# Redesigning a nanobody against a hemerythrin-like protein

The target is a hemerythrin-like domain-containing protein from an Alphaproteobacteria bacterium.

Target sequence: MIDAEHAELVNILNDMTEGYRSKDIGHCKESWQLFCEKLEQHFDSEEKIMASFNYVKEEHNNCHQKILGQTLAVGRDCETLEDWRGCLYQIRDEILSQILRHDLHFAEHLIGIGYNEH

Starting nanobody, numbered sequentially rather than by an antibody scheme: QVQLVESGGGLVQAGGSLRLSCAASGSIFSALVNGWYRQAPGKQRELVAAIFRRGITLYADSVKGRFTLSRDNAKNTVYLQMNSLKPEDTAVYYCNVYDYHDYWGQGTQVTVSS

This is the structural model for those sequences.
Amino acid sequence: MIDAEHAELVNILNDMTEGYRSKDIGHCKESWQLFCEKLEQHFDSEEKIMASFNYVKEEHNNCHQKILGQTLAVGRDCETLEDWRGCLYQIRDEILSQILRHDLHFAEHLIGIGYNEH
Amino acid sequence: QVQLVESGGGLVQAGGSLRLSCAASGSIFSALVNGWYRQAPGKQRELVAAIFRRGITLYADSVKGRFTLSRDNAKNTVYLQMNSLKPEDTAVYYCNVYDYHDYWGQGTQVTVSS
Repeated sequence: MIDAEHAELVNILNDMTEGYRSKDIGHCKESWQLFCEKLEQHFDSEEKIMASFNYVKEEHNNCHQKILGQTLAVGRDCETLEDWRGCLYQIRDEILSQILRHDLHFAEHLIGIGYNEH
Repeated sequence: QVQLVESGGGLVQAGGSLRLSCAASGSIFSALVNGWYRQAPGKQRELVAAIFRRGITLYADSVKGRFTLSRDNAKNTVYLQMNSLKPEDTAVYYCNVYDYHDYWGQGTQVTVSS
């Protein structure tokens, strides 16, 4: 369920915030890694759904690659607590917004081709 | 500890092709992301291509359509097929495995002459 996957992503960001508040750089890094992993899992699931309808939309998959690339870039070279504060704000304010807009667009597309979840 | 060994670099004329290989001593299948970075003299290291654990792959805009990253989990090896090479691709190419810690190869020089 896409809503459950979004909740999981938000929960990981909350864990990252707790790492920052606790001044625990290792926890911040672990949370960011988990966020990247779960984000790829989420996008991989979407790509498999699209492929199962014999539908290939290059722009959709390009969006996944861009969001993942941005997420990797923002946390990759973070070393200090201040670096992780900046990373957290970028993920919450910029990257999460892109994920949610992408998923709304994806859900609308599935409805347009007749896919319905009950 | 993961050890990474790059191969396949060298000198090639513009328009040519090279295939870089990176063999890992540990499993790269479970890594968060594997890929290639490059660094030209006087420049910062930049991402060339990366493959995430589940297979989603990304490329720098400058190499899209010319470079192909692939992974052979049975051989613990990632490959970078570089086609239509340009002098601007000249750099030291570094294999990278990221799984909580960064693991880097020693680098392999790619030189593209005009």

Every structure and outcome here is a computed prediction, with no experiment behind it.

## Contacts in CDR1 and CDR3

The first candidate makes the replacement L32V in the starting design, our baseline. Binder Leu32 rests against the target's Gln33, Cys36 and Glu37. Is predicted binding better afterward, or not?

It's worse, so the baseline stays. Valine only grazes target Cys36, and binder Tyr98 loses its contact with target Arg76. The shorter side chain probably cannot span this patch.

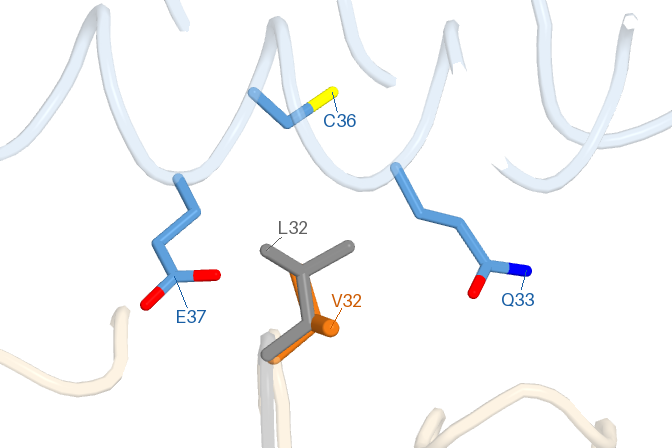
L32V beside Gln33, Cys36 and Glu37, with the old side chain gray, the new one orange and target residues blue. The close-ups each come from a single predicted structure, whose polar contacts are dashed; the description keeps to bonds found in a majority of the models.

Next is V33K+I56M+Y98P+D99V. Val33 touches target Leu72, while Ile56 lies against target Glu40, Phe43, Asp44 and Leu68, with a backbone hydrogen bond to Glu40. Tyr98 meets target Trp32 and Arg76, and Asp99 brushes target Gln33. True or false: candidate and baseline are predicted to bind about equally?

False; the candidate is far worse and has no reliable modelled position. A lysine beside a leucine or a proline in CDR3 could be disruptive, but the replacements can't be judged separately.

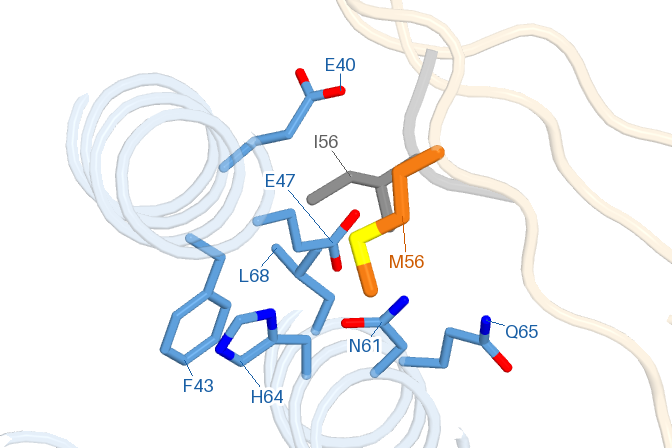
I56M laid onto the baseline's pose, near target Glu40, Phe43 and Leu68.

Y98L alone swaps the CDR3 ring that contacts target Trp32 and Arg76 for a smaller aliphatic side chain. Does it improve predicted binding, or is it a liability?

It improves it, and this becomes the baseline. Leu98 keeps the Trp32 contact and gives up Arg76. Leucine may simply fit more comfortably against the tryptophan, though the contacts alone don't explain the gain.

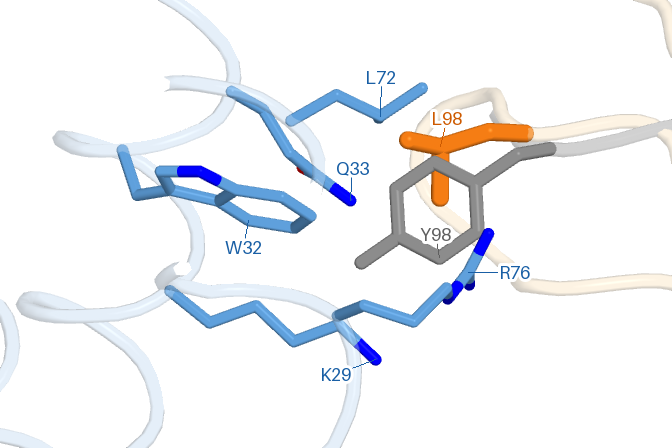
Y98L with target Trp32, Leu72 and Arg76.

Now take A50Y+G55Y+L98S+D99Q. Ala50 skims target Leu72, and Leu98 sits against target Trp32. The backbones of Gly55 and Asp99 hydrogen-bond to target Glu40 and Gln33, respectively. Does predicted binding go down?

Yes, steeply, and no dependable binding arrangement emerges. Tyrosines may crowd the places of two tiny residues, and serine offers the tryptophan little nonpolar surface.

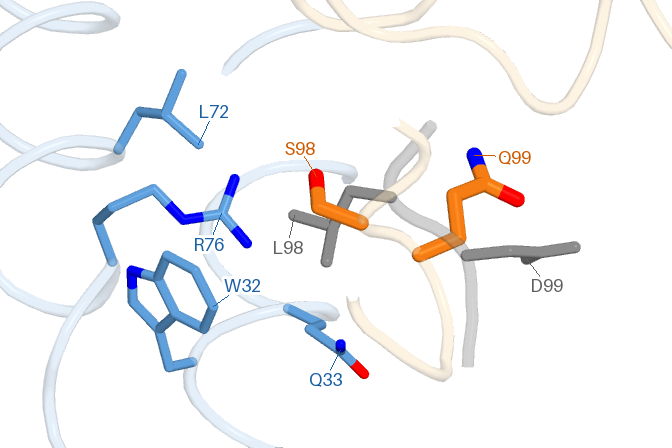
L98S and D99Q laid onto the baseline's pose, near target Trp32, Gln33 and Arg76.

V33T trades a methyl for a hydroxyl on the CDR1 valine that touches target Leu72. Is binding expected to be better?

No, it's far worse, and the nanobody cannot be placed with confidence. Threonine has nearly valine's shape, so polarity is the likely problem: a leucine offers a hydroxyl no partner.

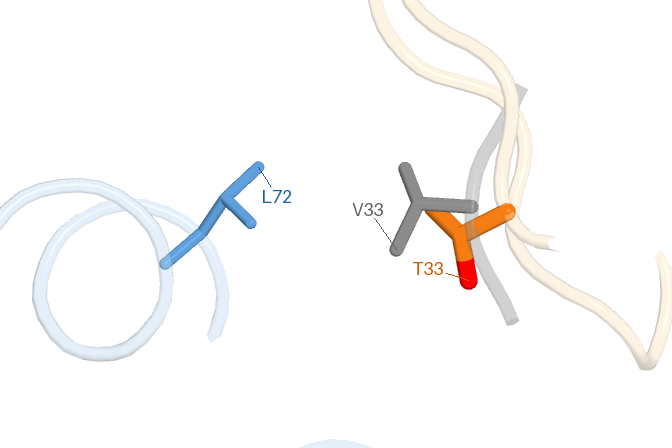
V33T laid onto the baseline's pose beside target Leu72.

## CDR2 and the target's central helices

T57D puts a negative charge in CDR2, where Thr57 only brushes target Gln65. Suppose we claim that predicted binding stays about the same. Is that true?

It's false; the candidate is far worse. Asp57 still brushes Gln65, but the nanobody shifts. Binder Tyr37 loses its hydrogen bond and packing with target Arg76, and binder Leu58 leaves Gln65. The aspartate may unsettle the loop or be repelled by this acidic face.

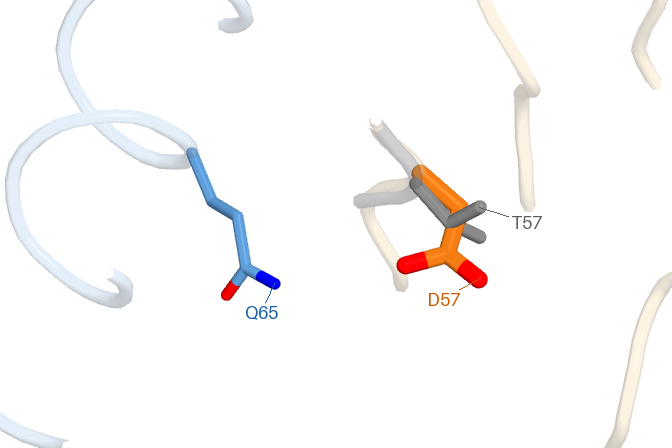
T57D beside target Gln65.

In L32Y+F52K+T57R+L98H, Leu32 starts out against target Gln33, Cys36 and Glu37, and Phe52 against target Glu40, Leu68 and Leu72. Thr57 skims target Gln65, and Leu98 contacts target Trp32. Is the combination a predicted gain or a liability?

It's a large liability, with no trustworthy pose. Three hydrophobic contact residues become more polar together, which plausibly costs too much packing.

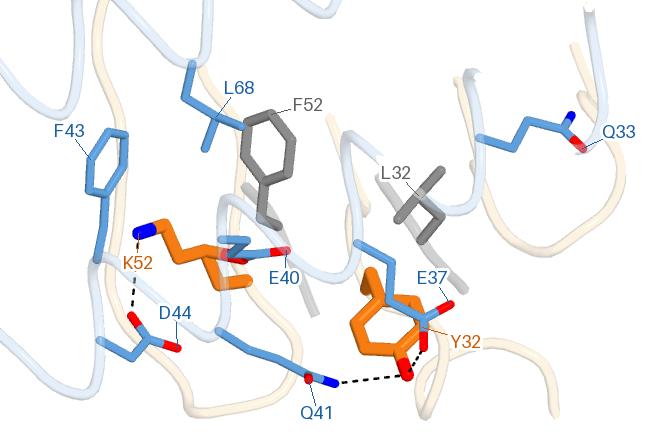
F52K and L32Y with target Gln33, Glu37, Glu40 and Leu68.

F52Y adds just a hydroxyl to the ring lying against target Glu40, Leu68 and Leu72. Does modelled binding drop?

Yes, sharply. With the nanobody's placement uncertain, there are no contacts to interpret, but a polar tip may be costly next to two leucines.

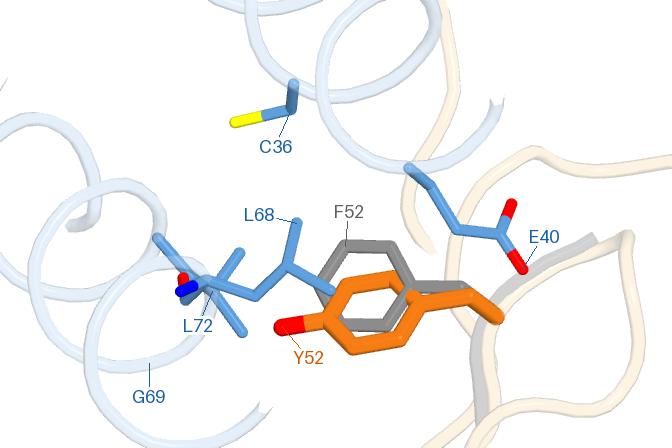
F52Y laid onto the baseline's pose among target Glu40, Leu68 and Leu72.

Consider R53K+T57I+L58V+Y100K. Arg53 forms a salt bridge with target Glu37 and a backbone hydrogen bond to target Glu40. Leu58 lies against target Gln65 and Leu68, while Thr57 and Tyr100 lightly touch target Gln65 and Gln33, respectively. Is predicted binding better, or not?

Better, yes, and all four replacements enter the baseline. Lys53 preserves both of arginine's interactions, and Ile57 and Lys100 remain peripheral. Val58 keeps only Gln65, and binder Tyr37 loses its hydrogen bond to target Arg76. These contacts don't account for the gain, and no single replacement can take the credit.

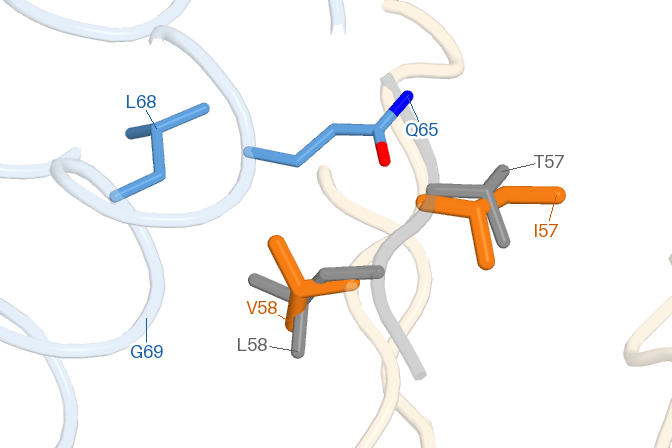
L58V and T57I near target Gln65, Leu68 and Gly69.

F52L+K53Y+R54K+V58D reworks much of CDR2. Phe52 contacts target Glu40, Leu68 and Leu72, Lys53 pairs with target Glu37, and Val58 meets target Gln65. Arg54 lies along target Glu40, Gln41 and Asp44, and its backbone, like that of Lys53, bonds to Glu40. True or false: predicted binding is about equal to the baseline's?

False; it is far worse, and the model finds no convincing complex. Losing the ring at 52 and the charge at 53 are both plausible causes.

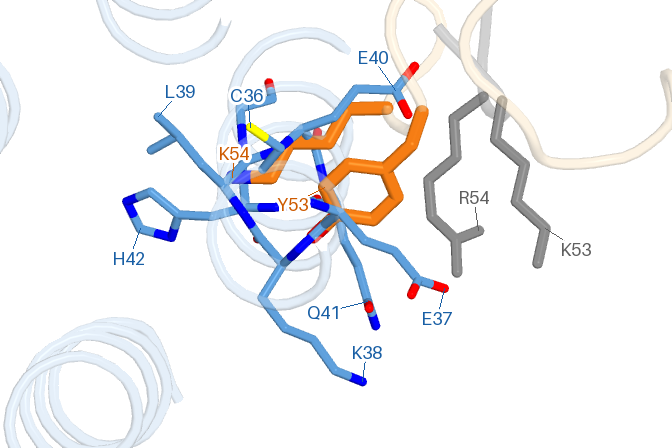
K53Y and R54K laid onto the baseline's pose, near target Glu37, Glu40 and Gln41.

## CDR3 and the target's Arg76

With I57P+N96D+L98D+D99S, the focus moves to CDR3. Asn96 hydrogen-bonds to target Arg76, Leu98 rests on target Trp32, and Asp99's backbone bonds to target Gln33. In CDR2, Ile57 grazes target Gln65. Does this help predicted binding or hurt it?

It hurts greatly. Asp96 gains a salt bridge with Arg76, and Ser99 touches Trp32 and makes a backbone bond to target Lys29. But Asp98 leaves Trp32 and only brushes Gln33, while Pro57 stays peripheral. The new polar contacts may not repay the lost leucine packing, or proline may strain CDR2.

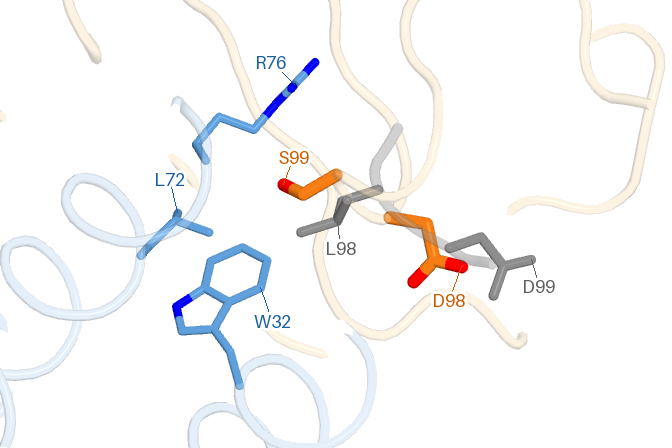
D99S and L98D near target Trp32, Leu72 and Arg76, with the old binder laid onto the new pose.

D102E lengthens the CDR3 aspartate that forms a salt bridge with target Arg76. Does predicted binding fall?

Yes, it falls, although the salt bridge survives and binder Tyr37 regains its hydrogen bond to Arg76. The contacts leave this unexplained; perhaps the longer side chain costs more to hold in place.

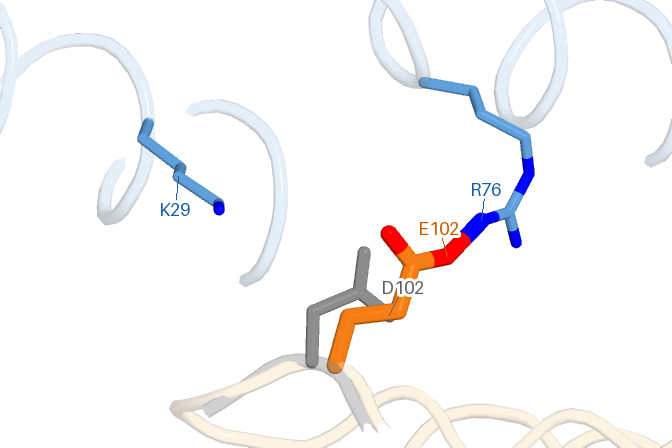
D102E with target Lys29 and Arg76.

## Along the CDR2 contact surface

K53H+G55K+I56K+V58L alters three residues whose backbones bond to target Glu40. Lys53 also pairs with target Glu37, Ile56 covers target Glu40, Phe43, Asp44 and Leu68, and Val58 touches target Gln65. Is modelled binding better?

No, it's far worse. Lys56 reaches a salt bridge with target Glu47, Leu58 adds Leu68, and binder Trp104 meets target Arg76. However, all three backbone bonds disappear, along with the Glu37 bridge and the packing on Phe43 and Asp44. That lost network probably outweighs the additions.

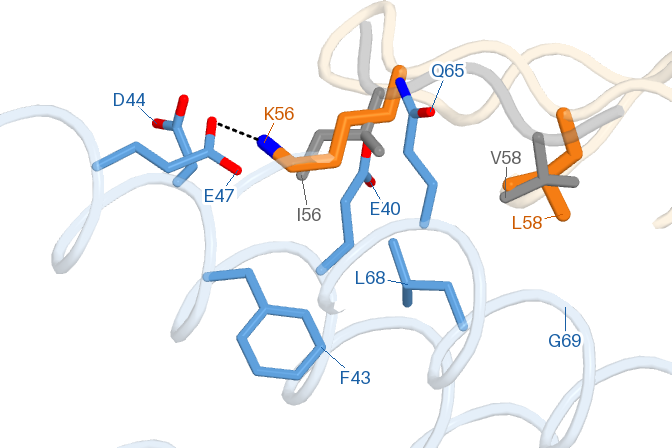
I56K and V58L near target Glu40, Phe43, Glu47, Gln65 and Leu68.

V58M puts a longer, flexible side chain where valine meets target Gln65. Would it be true to say the two are predicted to bind about equally?

No; the candidate is far worse. Met58 keeps Gln65 and extends to target Gly69, so lost contact isn't the explanation. Its length may be awkward so close to the helix.

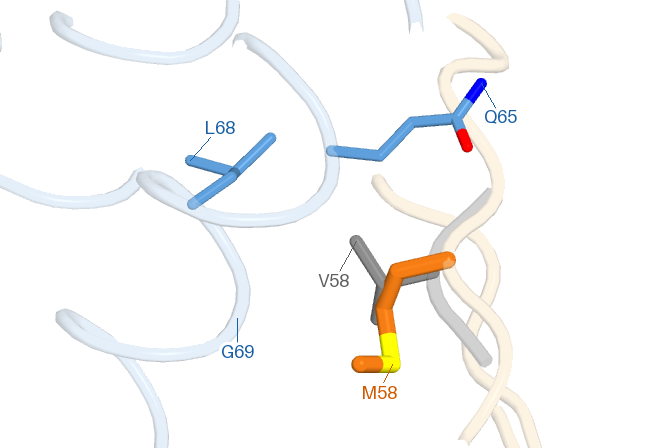
V58M beside target Gln65, Leu68 and Gly69.

F52Y returns on the current baseline, where Phe52 still contacts target Glu40, Leu68 and Leu72. Is it a predicted improvement here, or a liability?

It's a liability, though a milder one than before. Tyr52 hydrogen-bonds to the backbone of Leu68 and picks up target Cys36, and binder Val58 reaches Leu68. The ring no longer rests on Leu72, however, which suggests that accommodating the hydroxyl costs useful packing.

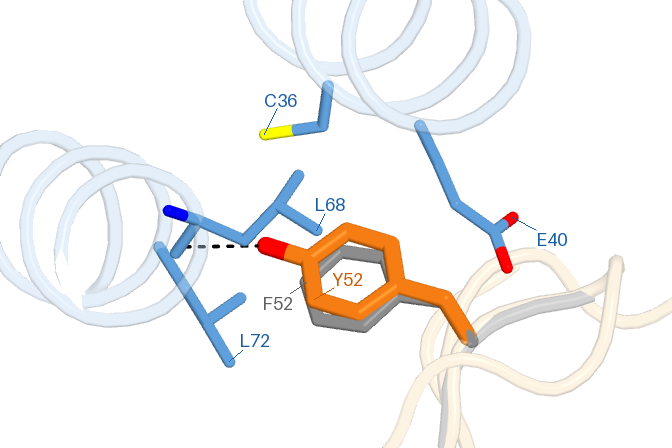
F52Y among target Cys36, Glu40, Leu68 and Leu72.

In N34S+V58I+D99L+K100Y, Asn34 has no consistent target contact, and Val58 touches target Gln65. Asp99's backbone bonds to target Gln33, which Lys100 just brushes. Does predicted binding go down?

No, it stays about level, and the baseline is kept. Ser34 remains out of contact, Ile58 keeps Gln65, and Leu99 and Tyr100 only graze Gln33. The backbone bond goes, while binder Tyr37 recovers its bond to target Arg76. These positions seem tolerant, though the effects could be cancelling.

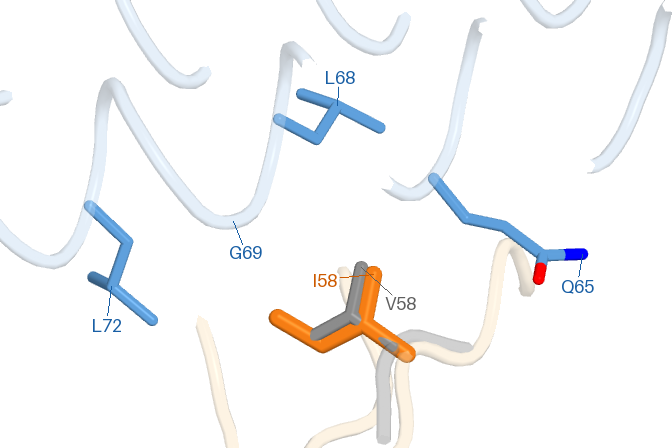
V58I near target Gln65, Leu68 and Leu72.

## Charged contacts across the interface

A50Q+I57V+N96D+D102Y changes two partners of target Arg76: Asn96 hydrogen-bonds to it, and Asp102 forms a salt bridge. Ala50 and Ile57 lightly touch target Leu72 and Gln65, respectively. Is binding expected to improve?

No, it's far worse. Gln50 now presses on Leu72, and Val57 stays peripheral. Asp96 makes no lasting contact, and Tyr102 merely leans on Arg76. Losing both polar links to the arginine is a likely contributor.

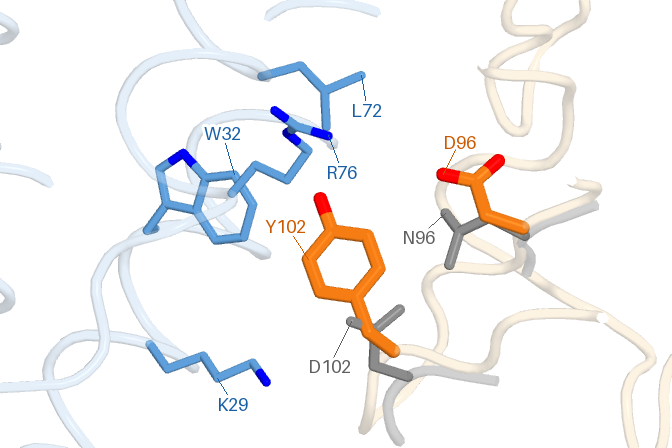
D102Y and N96D near target Trp32, Leu72 and Arg76.

R54N shortens and neutralizes the CDR2 arginine that lies along target Glu40, Gln41 and Asp44 and bonds to Glu40 through its backbone. True or false: predicted binding is about the same?

False; it is far worse. Asn54 keeps the backbone bond and adds another hydrogen bond to Glu40, but it loses Gln41, and binder Lys53 loses its backbone bond to Glu40. Arginine's reach and positive charge probably suit this acidic patch better.

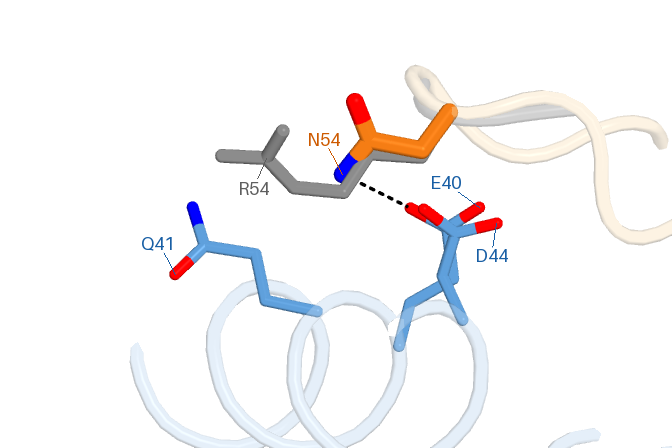
R54N beside target Glu40, Gln41 and Asp44.

## What this target wants

The best design carries R53K+T57I+L58V+Y98L+Y100K. It is predicted to bind far better than the start, with a confidently modelled interface.

Its sequence: QVQLVESGGGLVQAGGSLRLSCAASGSIFSALVNGWYRQAPGKQRELVAAIFKRGIIVYADSVKGRFTLSRDNAKNTVYLQMNSLKPEDTAVYYCNVLDKHDYWGQGTQVTVSS

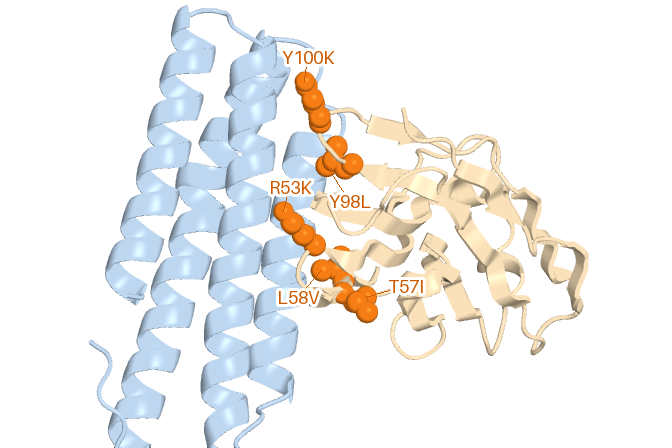
The whole final complex, with the target pale blue, the binder pale orange and side chains that differ from the start as orange spheres.

The predictions favor a CDR2 that grips target Glu40 through the backbones of binder residues 53 to 56. That loop carries a positive side chain at 53 for target Glu37, arginine at 54, glycine at 55, and isoleucine at 56 against target Phe43 and Leu68.

They also favor well-fitted nonpolar side chains: leucine at binder position 32, valine at 33 and phenylalanine at 52 around target Leu72, and leucine at 98 against target Trp32. Target Arg76 is served by binder Asn96 and the short acid Asp102, with framework Tyr37 alongside. Binder positions 34, 99 and 100 appear more forgiving, and 58 accepts valine or isoleucine.

The changes to avoid, according to the predictions, are hydroxyls at binder positions 33 and 52, valine at 32, asparagine at 54, aspartate at 57, methionine at 58 and glutamate at 102. An added salt bridge or hydrogen bond is no guarantee of better modelled binding, especially when existing packing or the backbone grip on target Glu40 is lost with it.